The target is a bacterial protein of the nuclear transport factor 2 family, or possibly one domain of it.

Target sequence: MSDPRFNEVAAVLQEYFDGLCHSDTQRLRRVLHPQAVYACATAEPAVILRMEEYFPIVDQRPSPASRGETVQERILSIEFAGPVTALAKVECAILPRHFTDLLTLIRVDGRWQIIAKVFHYELAP

Starting minibinder, 93 residues: SIDLKKDFPGLSVKTLKKYKNEAKQILKEEKDEEKRIKKLIEETKKIHRYFKKKGKSFSLLFKFFDYLIKELKSFGQPKALKAIKNYILDQIN

Co-folded model of the target and the binder:
């Protein structure tokens, strides 16, 4: 792979997965822009969070890893709009929920960060 | 301690007290733990919709949930009280 953007974004997505799996907000803060939007409308009412609301929730809960959960993570696609804008579609599980995330990323000051975390989930059968 | 007028600006103190009283009644009257939890979740969804309708932050909503949990602690039903927040917390990605 000769396109460094793809590898850079994939590395950000891996750190995102690791942050979720371990509820590690130090990792998540490195990959989520401080002004990122969190949104899910799968359940009513929709949950829409700012990062200052999201991170304390993650800090206060047991991590998927601490519950012995096996997490299957997958990058389905990474698409670029010019040199500093990307859209990634990813899957992961935090049982009993299977998440499909639509992540918009921007590159600012030499770093790729997620600026929108919008997702859907389904309960495992 | 929480002052409903000061700590929840732009929201009706009467309405917030109504929600507290409805949650209290669920804890008093519903003796089956599973049904009690379901009713409390329904009540917290009503509260969530109210805060959303008034354009209030999620942080302010959870501050009110913490207030409810503290105010109703004397009923000795910690599983039911945990459900007030857990229906949202359990779905956080």
């Amino acid at each position: 792979m000769s396109d460094p953007r793809f590898n850079e974004v994939a590395a950000v997505l891996q750190e995102y997965f690791d942050g979720l799996c371990h509820s590690d907000t130090q990792r998540l803060r490195r990959v989520l822009h401080p002004q990122a939007v969190y949104a899910c409308a799968t359940a009513e009412p929709a949950v829409i969070l700012r990062m200052e609301e999201y991170f304390p929730i993650v800090d206060q809960r047991p991590s998927p890893a601490s519950r012995g959960e096996t997490v299957q993570e997958r990058i389905l696609s990474i698409e670029f709009a010019g040199p500093v804008t990307a859209l990634a579609k990813v899957e992961c599980a935090i049982l009993p929920r299977h998440f499909t995330d639509l992540l918009t990323l921007i590159r600012v000051d030499g770093r790729w960060q997620i600026i929108a975390k919008v997702f859907h989930y389904e309960l495992a059968p | 301690s929480i002052d409903l007028k000061k700590d929840f600006p732009g929201l009706s103190v009467k309405t917030l007290k109504k929600y507290k009283n409805e949650a209290k009644q669920i804890l008093k009257e519903e003796k089956d733990e599973e049904k009690r939890i379901k009713k409390l979740i329904e009540e917290t969804k009503k509260i969530h919709r109210y805060f959303k309708k008034k354009g209030k932050s999620f942080s302010l909503l959870f501050k009110f949930f913490d207030y409810l949990i503290k105010e109703l602690k004397s009923f000795g039903q910690p599983k039911a009280l945990k459900a007030i927040k857990n229906y949202i917390l359990d779905q956080i990605n």

The target's site includes a loop from Ala43 to Ala46, the adjoining strand residues Val47 and Leu49, and helix residues Glu53, Tyr54 and Ile57. Further strands supply Tyr38, Arg97, Phe99, Asp101, Lys117, Phe119 and Tyr121. All structures and binding outcomes here are computed, not measured. Swapped residues always belong to the binder, and each variant is compared with the baseline, the best design up to that point.

The first variant puts valine in place of both Lys45 and Asn93, and leucine in place of Arg49. Lys45 and Arg49 rest on target Pro45, and Arg49 forms a salt bridge with target Glu44. Asn93, the binder's C-terminal residue, hydrogen-bonds to target Asp101 and, through its backbone, to Tyr38, Tyr54 and Lys117. Computed binding drops sharply, and no reliable complex emerges. Losing polar partners for the target's acids may be responsible.

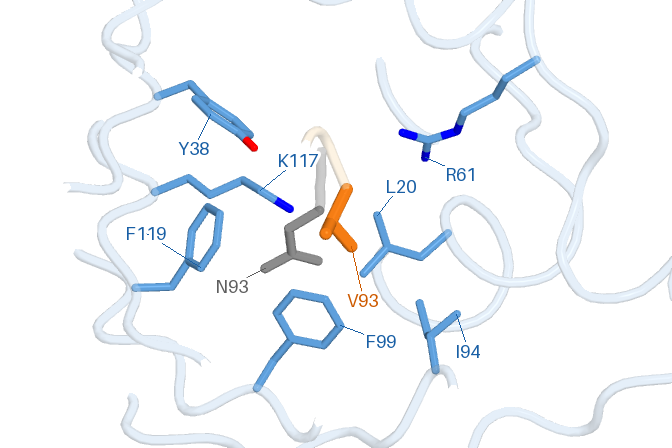
Valine in place of Asn93 near target Tyr38, Phe99 and Lys117, with the old side chain gray, the new one orange and target residues blue. Only one of the repeated predictions is pictured each time, with dashes for its possible hydrogen bonds; the text follows the consensus of the predictions, so the two can differ.

Next come leucine in place of Phe58, arginine in place of Gln91 and isoleucine in place of Asn93. Phe58 lies against target Leu49 and Ile57, while Gln91 touches target Arg97 and hydrogen-bonds to Tyr121. Computed binding goes far down, leaving the binder's placement uncertain. Isoleucine cannot make the asparagine's side-chain bond, and target Arg97 may repel the arginine.

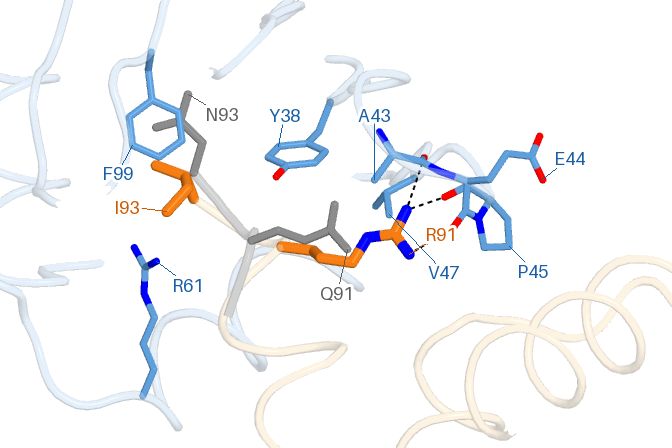
Isoleucine in place of Asn93 and arginine in place of Gln91, with target Tyr38, Val47 and Phe99.

Another variant has leucine in place of Lys45, phenylalanine in place of Leu89 and valine in place of Ile92. The old residues touch target Pro45, Ile57 and the Tyr38/Tyr54/Ile57 cluster, respectively. Computed binding goes down. Leu45 only grazes the loop, Phe89 shifts to target Gln60 and Arg61, and Val92 keeps the cluster and adds Leu49. Binder Asn93 loses its bond to target Asp101, suggesting a less well seated tail.

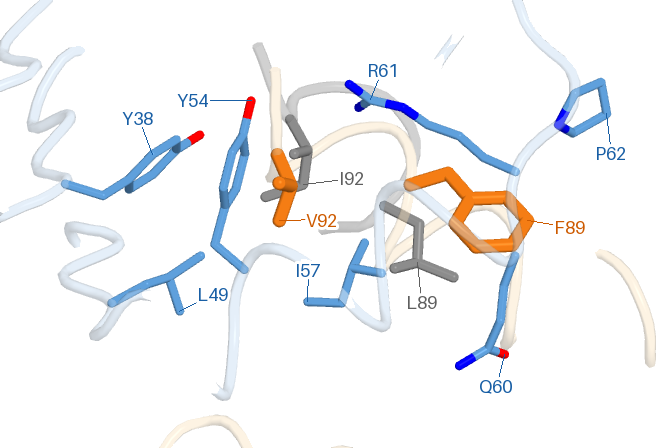
Valine in place of Ile92 and phenylalanine in place of Leu89, with target Tyr54, Ile57, Gln60 and Arg61.

Leucine in place of Phe58 is then combined with proline in place of Leu89 and tyrosine in place of Gln91. Phe58 and Leu89 both cover target Ile57, and Gln91 meets target Arg97 and Tyr121. There is a large fall in computed binding, with no dependable docking. Proline could distort the fourth helix just before the tail.

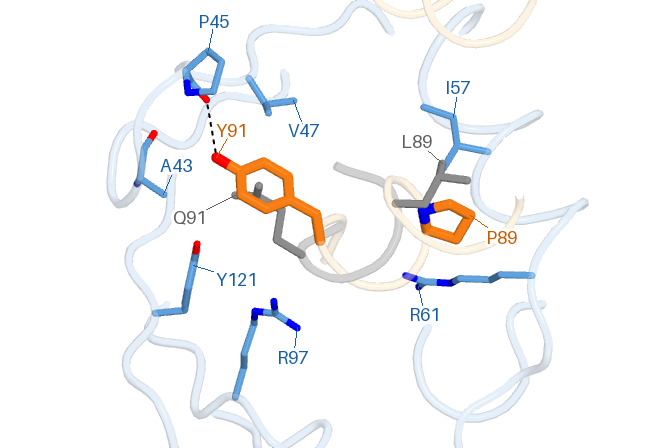
Tyrosine in place of Gln91 and proline in place of Leu89, with target Ile57, Arg97 and Tyr121.

With asparagine in place of Arg49, leucine in place of Phe58 and histidine in place of Leu89, the swaps involve the salt bridge to target Glu44 and nonpolar contacts with target Leu49 and Ile57. Computed binding falls steeply, and the binder finds no settled position. Removing the charge pair while thinning the hydrophobic cover is a plausible cause.

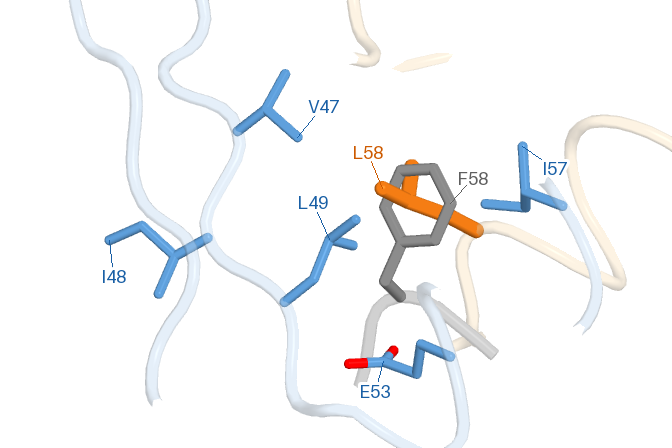
Leucine in place of Phe58, with target Val47, Leu49, Glu53 and Ile57.

The next variant uses isoleucine in place of Ala23, alanine in place of Thr44 and asparagine in place of Asp66, none of which steadily touches the target. Computed binding goes up, and all three swaps enter the baseline. The new residues also stay off the target, but binder Ile88 now meets target Val47. Changed packing within the binder may be helping indirectly.

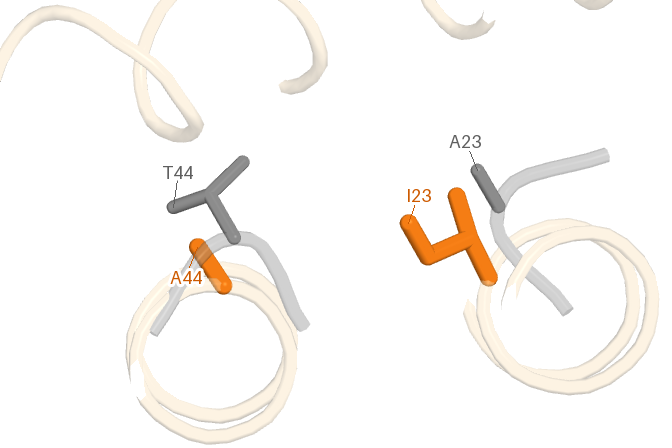
Isoleucine in place of Ala23 and alanine in place of Thr44, with no target residue near enough to draw.

Lysine in place of Glu34, glutamate in place of Lys38 and tyrosine in place of Ile84 likewise alter positions with no lasting target contact. Down goes computed binding, by a wide margin, and the complex is no longer predicted with confidence. Interface contacts do not explain this; the charge reversals might disturb the binder's second helix.

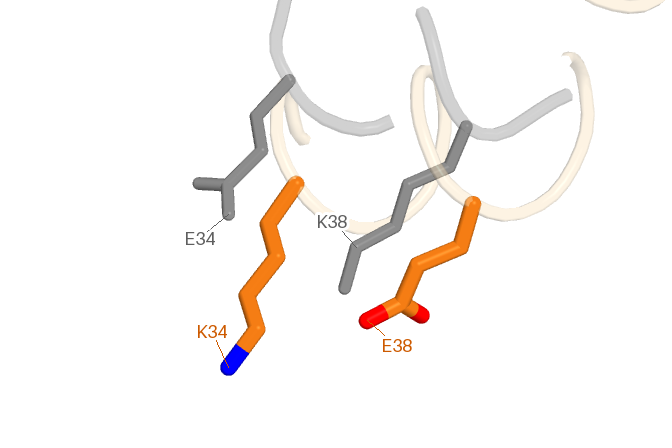
Lysine in place of Glu34 and glutamate in place of Lys38, with no target residue close by.

At the tail, a variant puts glutamate in place of both Asp90 and Gln91, and leucine in place of Ile92. Asp90 and Gln91 engage target Arg97, and Ile92 sits among target Tyr38, Tyr54 and Ile57. Computed binding goes down a long way. The glutamates preserve the earlier contacts, but Leu92 trades Tyr54 and Ile57 for Val47, and binder Ile88 loses that same Val47. Leucine's different branching may fit this hollow poorly.

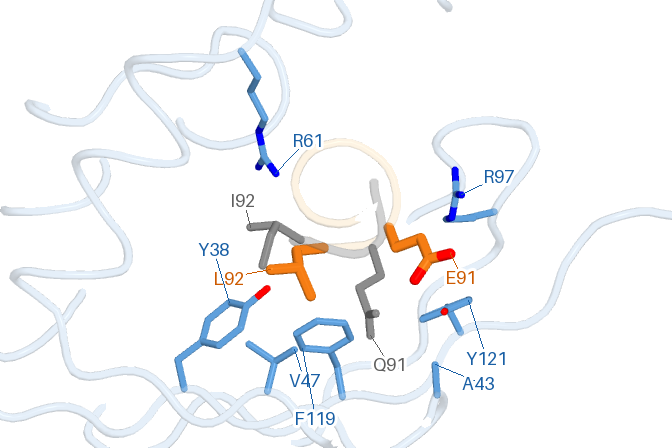
Leucine in place of Ile92 and glutamate in place of Gln91, with target Tyr38, Val47, Arg97 and Tyr121.

Glutamate in place of Lys18 comes with asparagine in place of Lys52 and methionine in place of Phe58. Lys18 has no steady partner, Lys52 brushes target Ala46, and Phe58 contacts target Leu49, Glu53 and Ile57. Computed binding rises, making this the new baseline. Binder Asn52 and His48 both hydrogen-bond to the backbone of target Ala46, while Met58 lies on target Val47 and Leu49. A short amide and a flexible nonpolar chain may suit this strand edge, even though binder Gln91 loses its bond to target Tyr121.

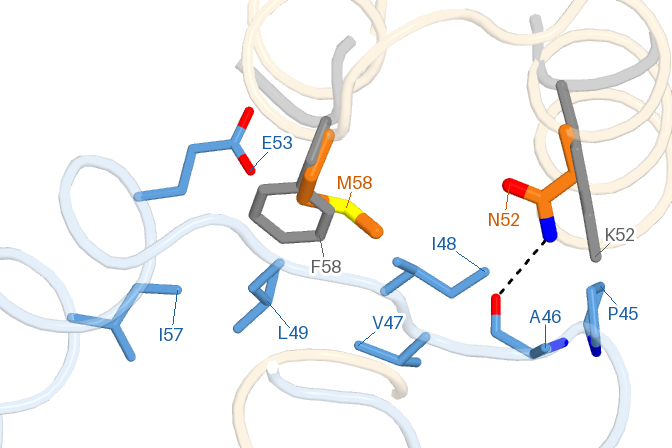
Methionine in place of Phe58 and asparagine in place of Lys52, with target Ala46, Val47 and Leu49.

The following variant has arginine in place of His48, tyrosine in place of Asn52 and methionine in place of Gln91. His48 and Asn52 hold the target's Ala46 backbone, and Gln91 leans on target Arg97 and Tyr121. The result is much lower computed binding. Arg48 and Tyr52 settle on target Pro45 instead, Met91 makes only glancing contacts, and binder Arg49 loses its salt bridge. The bulkier residues probably displace the second helix from the loop.

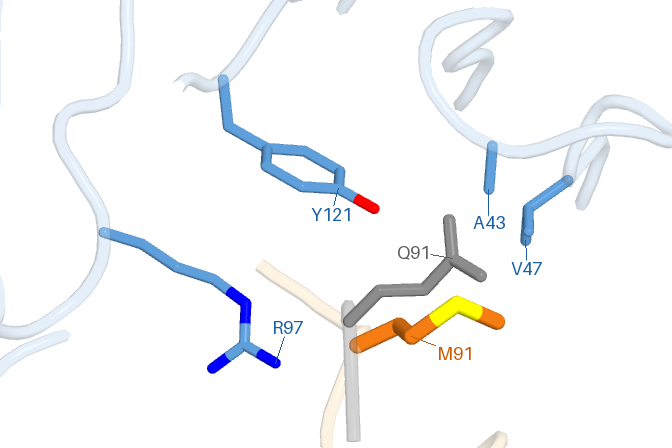
Methionine in place of Gln91, with target Ala43, Val47, Arg97 and Tyr121.

Methionine in place of Phe62, phenylalanine in place of Gln77 and tyrosine in place of Ile84 follow. Of the old residues, only Phe62 reaches the target, skimming Ile57. Computed binding goes up, and the baseline takes all three swaps. Tyr84 lightly touches target Pro45, Met62 and Phe77 have no steady partner, and binder Met58 loses target Val47, so contacts do not account for the gain. Tyrosine is evidently tolerated here, which hints that the charge reversals caused its earlier poor showing.

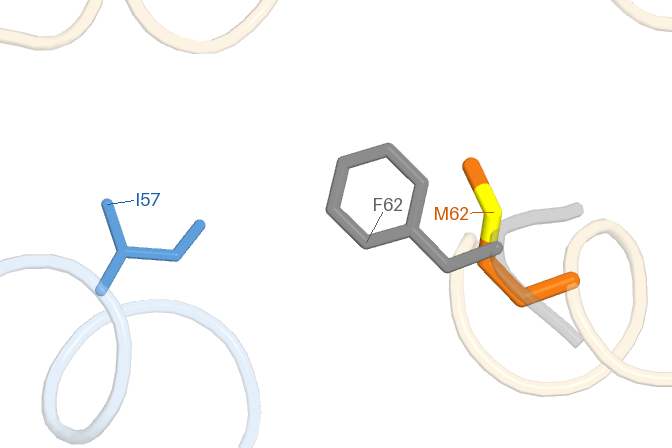
Methionine in place of Phe62, with target Ile57.

A further variant puts isoleucine in place of His48, alanine in place of Arg49 and tryptophan in place of Asn93. The old side chains bond to target Ala46, Glu44 and Asp101, respectively. Computed binding plunges, and no trustworthy arrangement is found. Polar anchors are removed at both the loop and the tail, which is probably too much to lose.

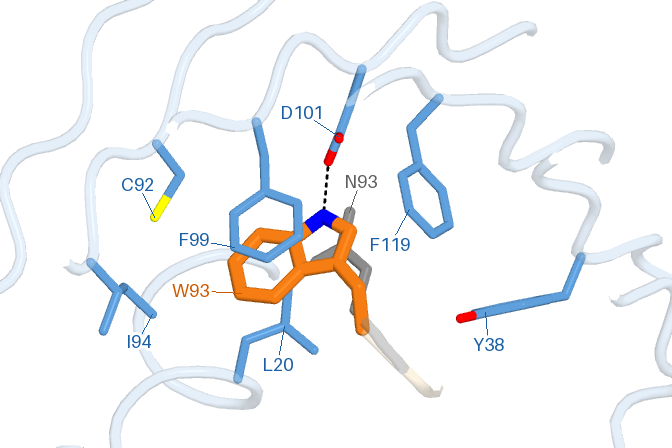
Tryptophan in place of Asn93, with target Tyr38, Phe99, Asp101 and Phe119.

Next, phenylalanine goes in place of both Tyr84 and Ile92, and proline in place of Ile88. Tyr84 grazes target Pro45, Ile88 covers target Val47, and Ile92 occupies the hollow by target Tyr54. Computed binding declines heavily. Phe84 and Pro88 have no steady target contact, and Phe92 gains Val47 and Leu49 but loses Tyr54. Proline may break the helix, and the ring may be too large for the hollow.

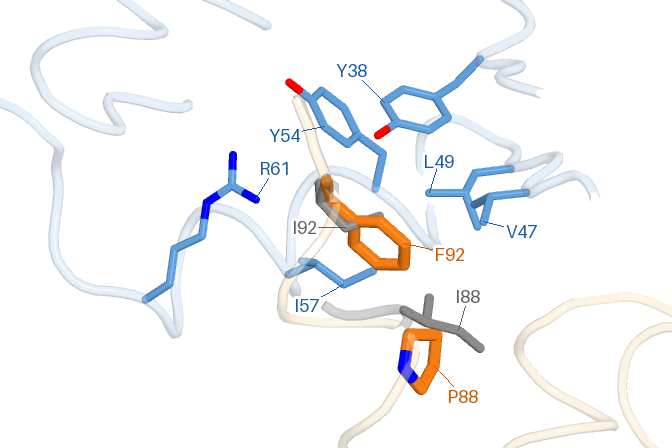
Phenylalanine in place of Ile92 and proline in place of Ile88, with target Tyr38, Val47, Leu49 and Tyr54.

The same positions, with the same starting contacts, then receive arginine in place of Tyr84, leucine in place of Ile88 and valine in place of Ile92. Computed binding goes far down. Arg84 and Leu88 only skim the target, while Val92 retains the isoleucine's partners and adds Leu49. Looser packing on target Val47 may contribute, but these modest changes hardly explain so large a drop.

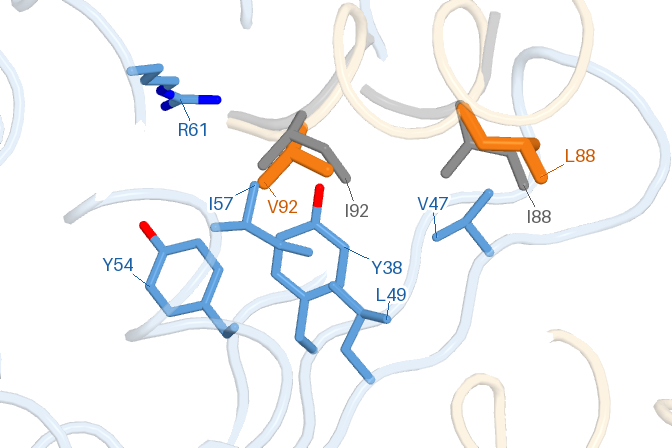
Valine in place of Ile92 and leucine in place of Ile88, with target Tyr38, Val47, Tyr54 and Ile57.

Isoleucine in place of both Lys45 and Met58 is paired with glutamate in place of Gln91. The old residues lie against target Pro45, Leu49 and the Arg97/Tyr121 pair, respectively. A steep loss of computed binding follows. The isoleucines keep those partners, but Glu91 leaves Arg97 while bonding to Tyr121, and binder Arg49 slips off target Pro45. The cause is unclear, though stiff, branched side chains may seat the helices less well.

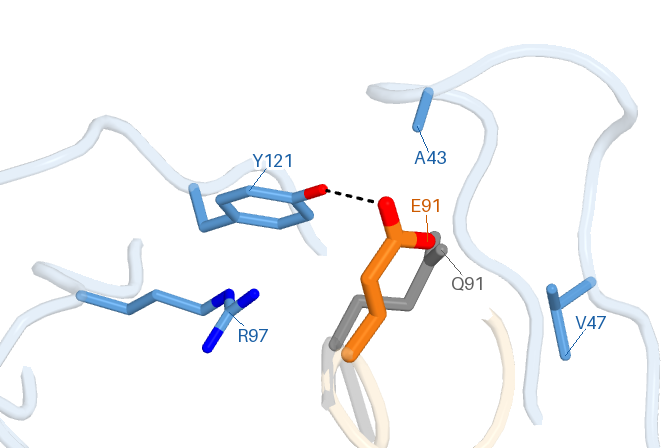
Glutamate in place of Gln91, with target Val47, Arg97 and Tyr121.

Another variant puts proline in place of both Ser59 and Ile88, and glutamate in place of Tyr87. Ser59 hydrogen-bonds to target Glu53 through backbone and side chain, Tyr87 bonds to the target's Glu44 backbone, and Ile88 covers target Val47. Computed binding sinks a long way, with no credible docking. Proline has no backbone NH to offer Glu53, and Glu44 may repel the new glutamate.

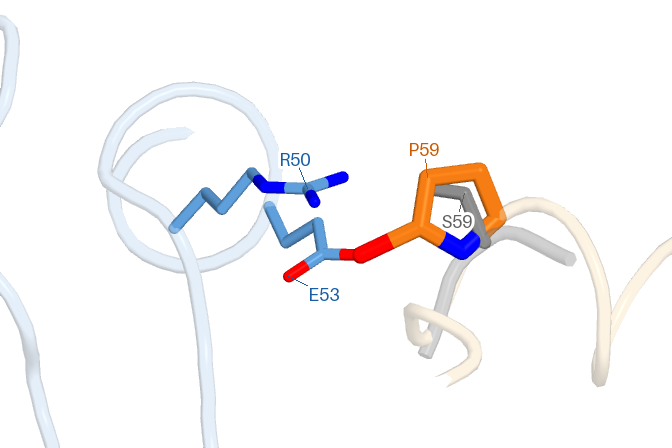
Proline in place of Ser59, with target Arg50 and Glu53.

Lysine in place of Ser59, arginine in place of Gln91 and tryptophan in place of Asn93 alter contacts with target Glu53, the Arg97/Tyr121 pair and the pocket around Asp101, respectively. Computed binding goes down sharply. Lys59 keeps the backbone bond but not the side-chain one, and Arg91 leaves its partners. Trp93 spreads over the target's aromatic residues but gives up Asp101 and Lys117. Added bulk apparently does not make up for the lost hydrogen bonds.

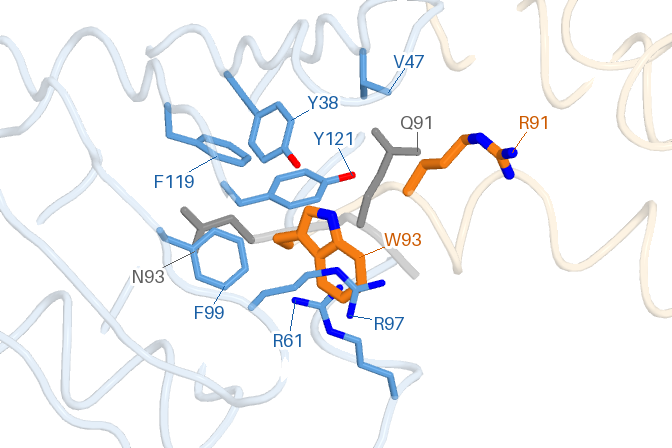
Tryptophan in place of Asn93 and arginine in place of Gln91, with target Arg97, Phe99, Phe119 and Tyr121.

The best design is the baseline carrying Glu18, Ile23, Ala44, Asn52, Met58, Met62, Asn66, Phe77 and Tyr84. Its computed binding is far above the starting design's, and its interface is predicted with confidence.

Final sequence: SIDLKKDFPGLSVKTLKEYKNEIKQILKEEKDEEKRIKKLIEEAKKIHRYFNKKGKSMSLLMKFFNYLIKELKSFGFPKALKAYKNYILDQIN

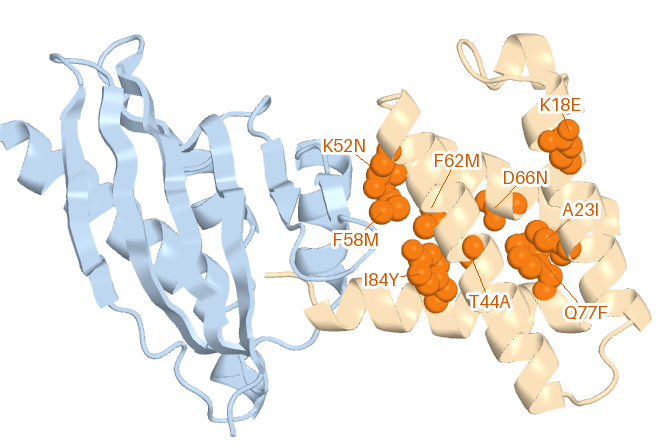
The final complex, with the target pale blue, the binder pale orange and side chains that differ from the start as orange spheres.

Because the swaps come in groups, preferences at single positions are inferences. The predictions favor a binder ending in a small polar residue, Asn93, that bonds to target Asp101 while its backbone engages Tyr38, Tyr54 and Lys117. Just before it, they favor Ile92 in the target's Tyr38/Tyr54/Ile57 hollow, neutral Gln91 beside target Arg97 and Tyr121, and aliphatic Ile88 and Leu89 on target Val47 and Ile57.

Along the target's loop, the favored binder residues are Lys45 on Pro45, positively charged Arg49 at Glu44, and hydrogen-bonding His48, Asn52 and Tyr87 at the exposed backbone. Flexible Met58 suits target Leu49, and small Ser59 suits target Glu53. The predictions argue against variants with a hydrophobic final residue, prolines in the contacting helices, bulkier groups at binder positions 48 and 52, or even conservative replacements for Ile92.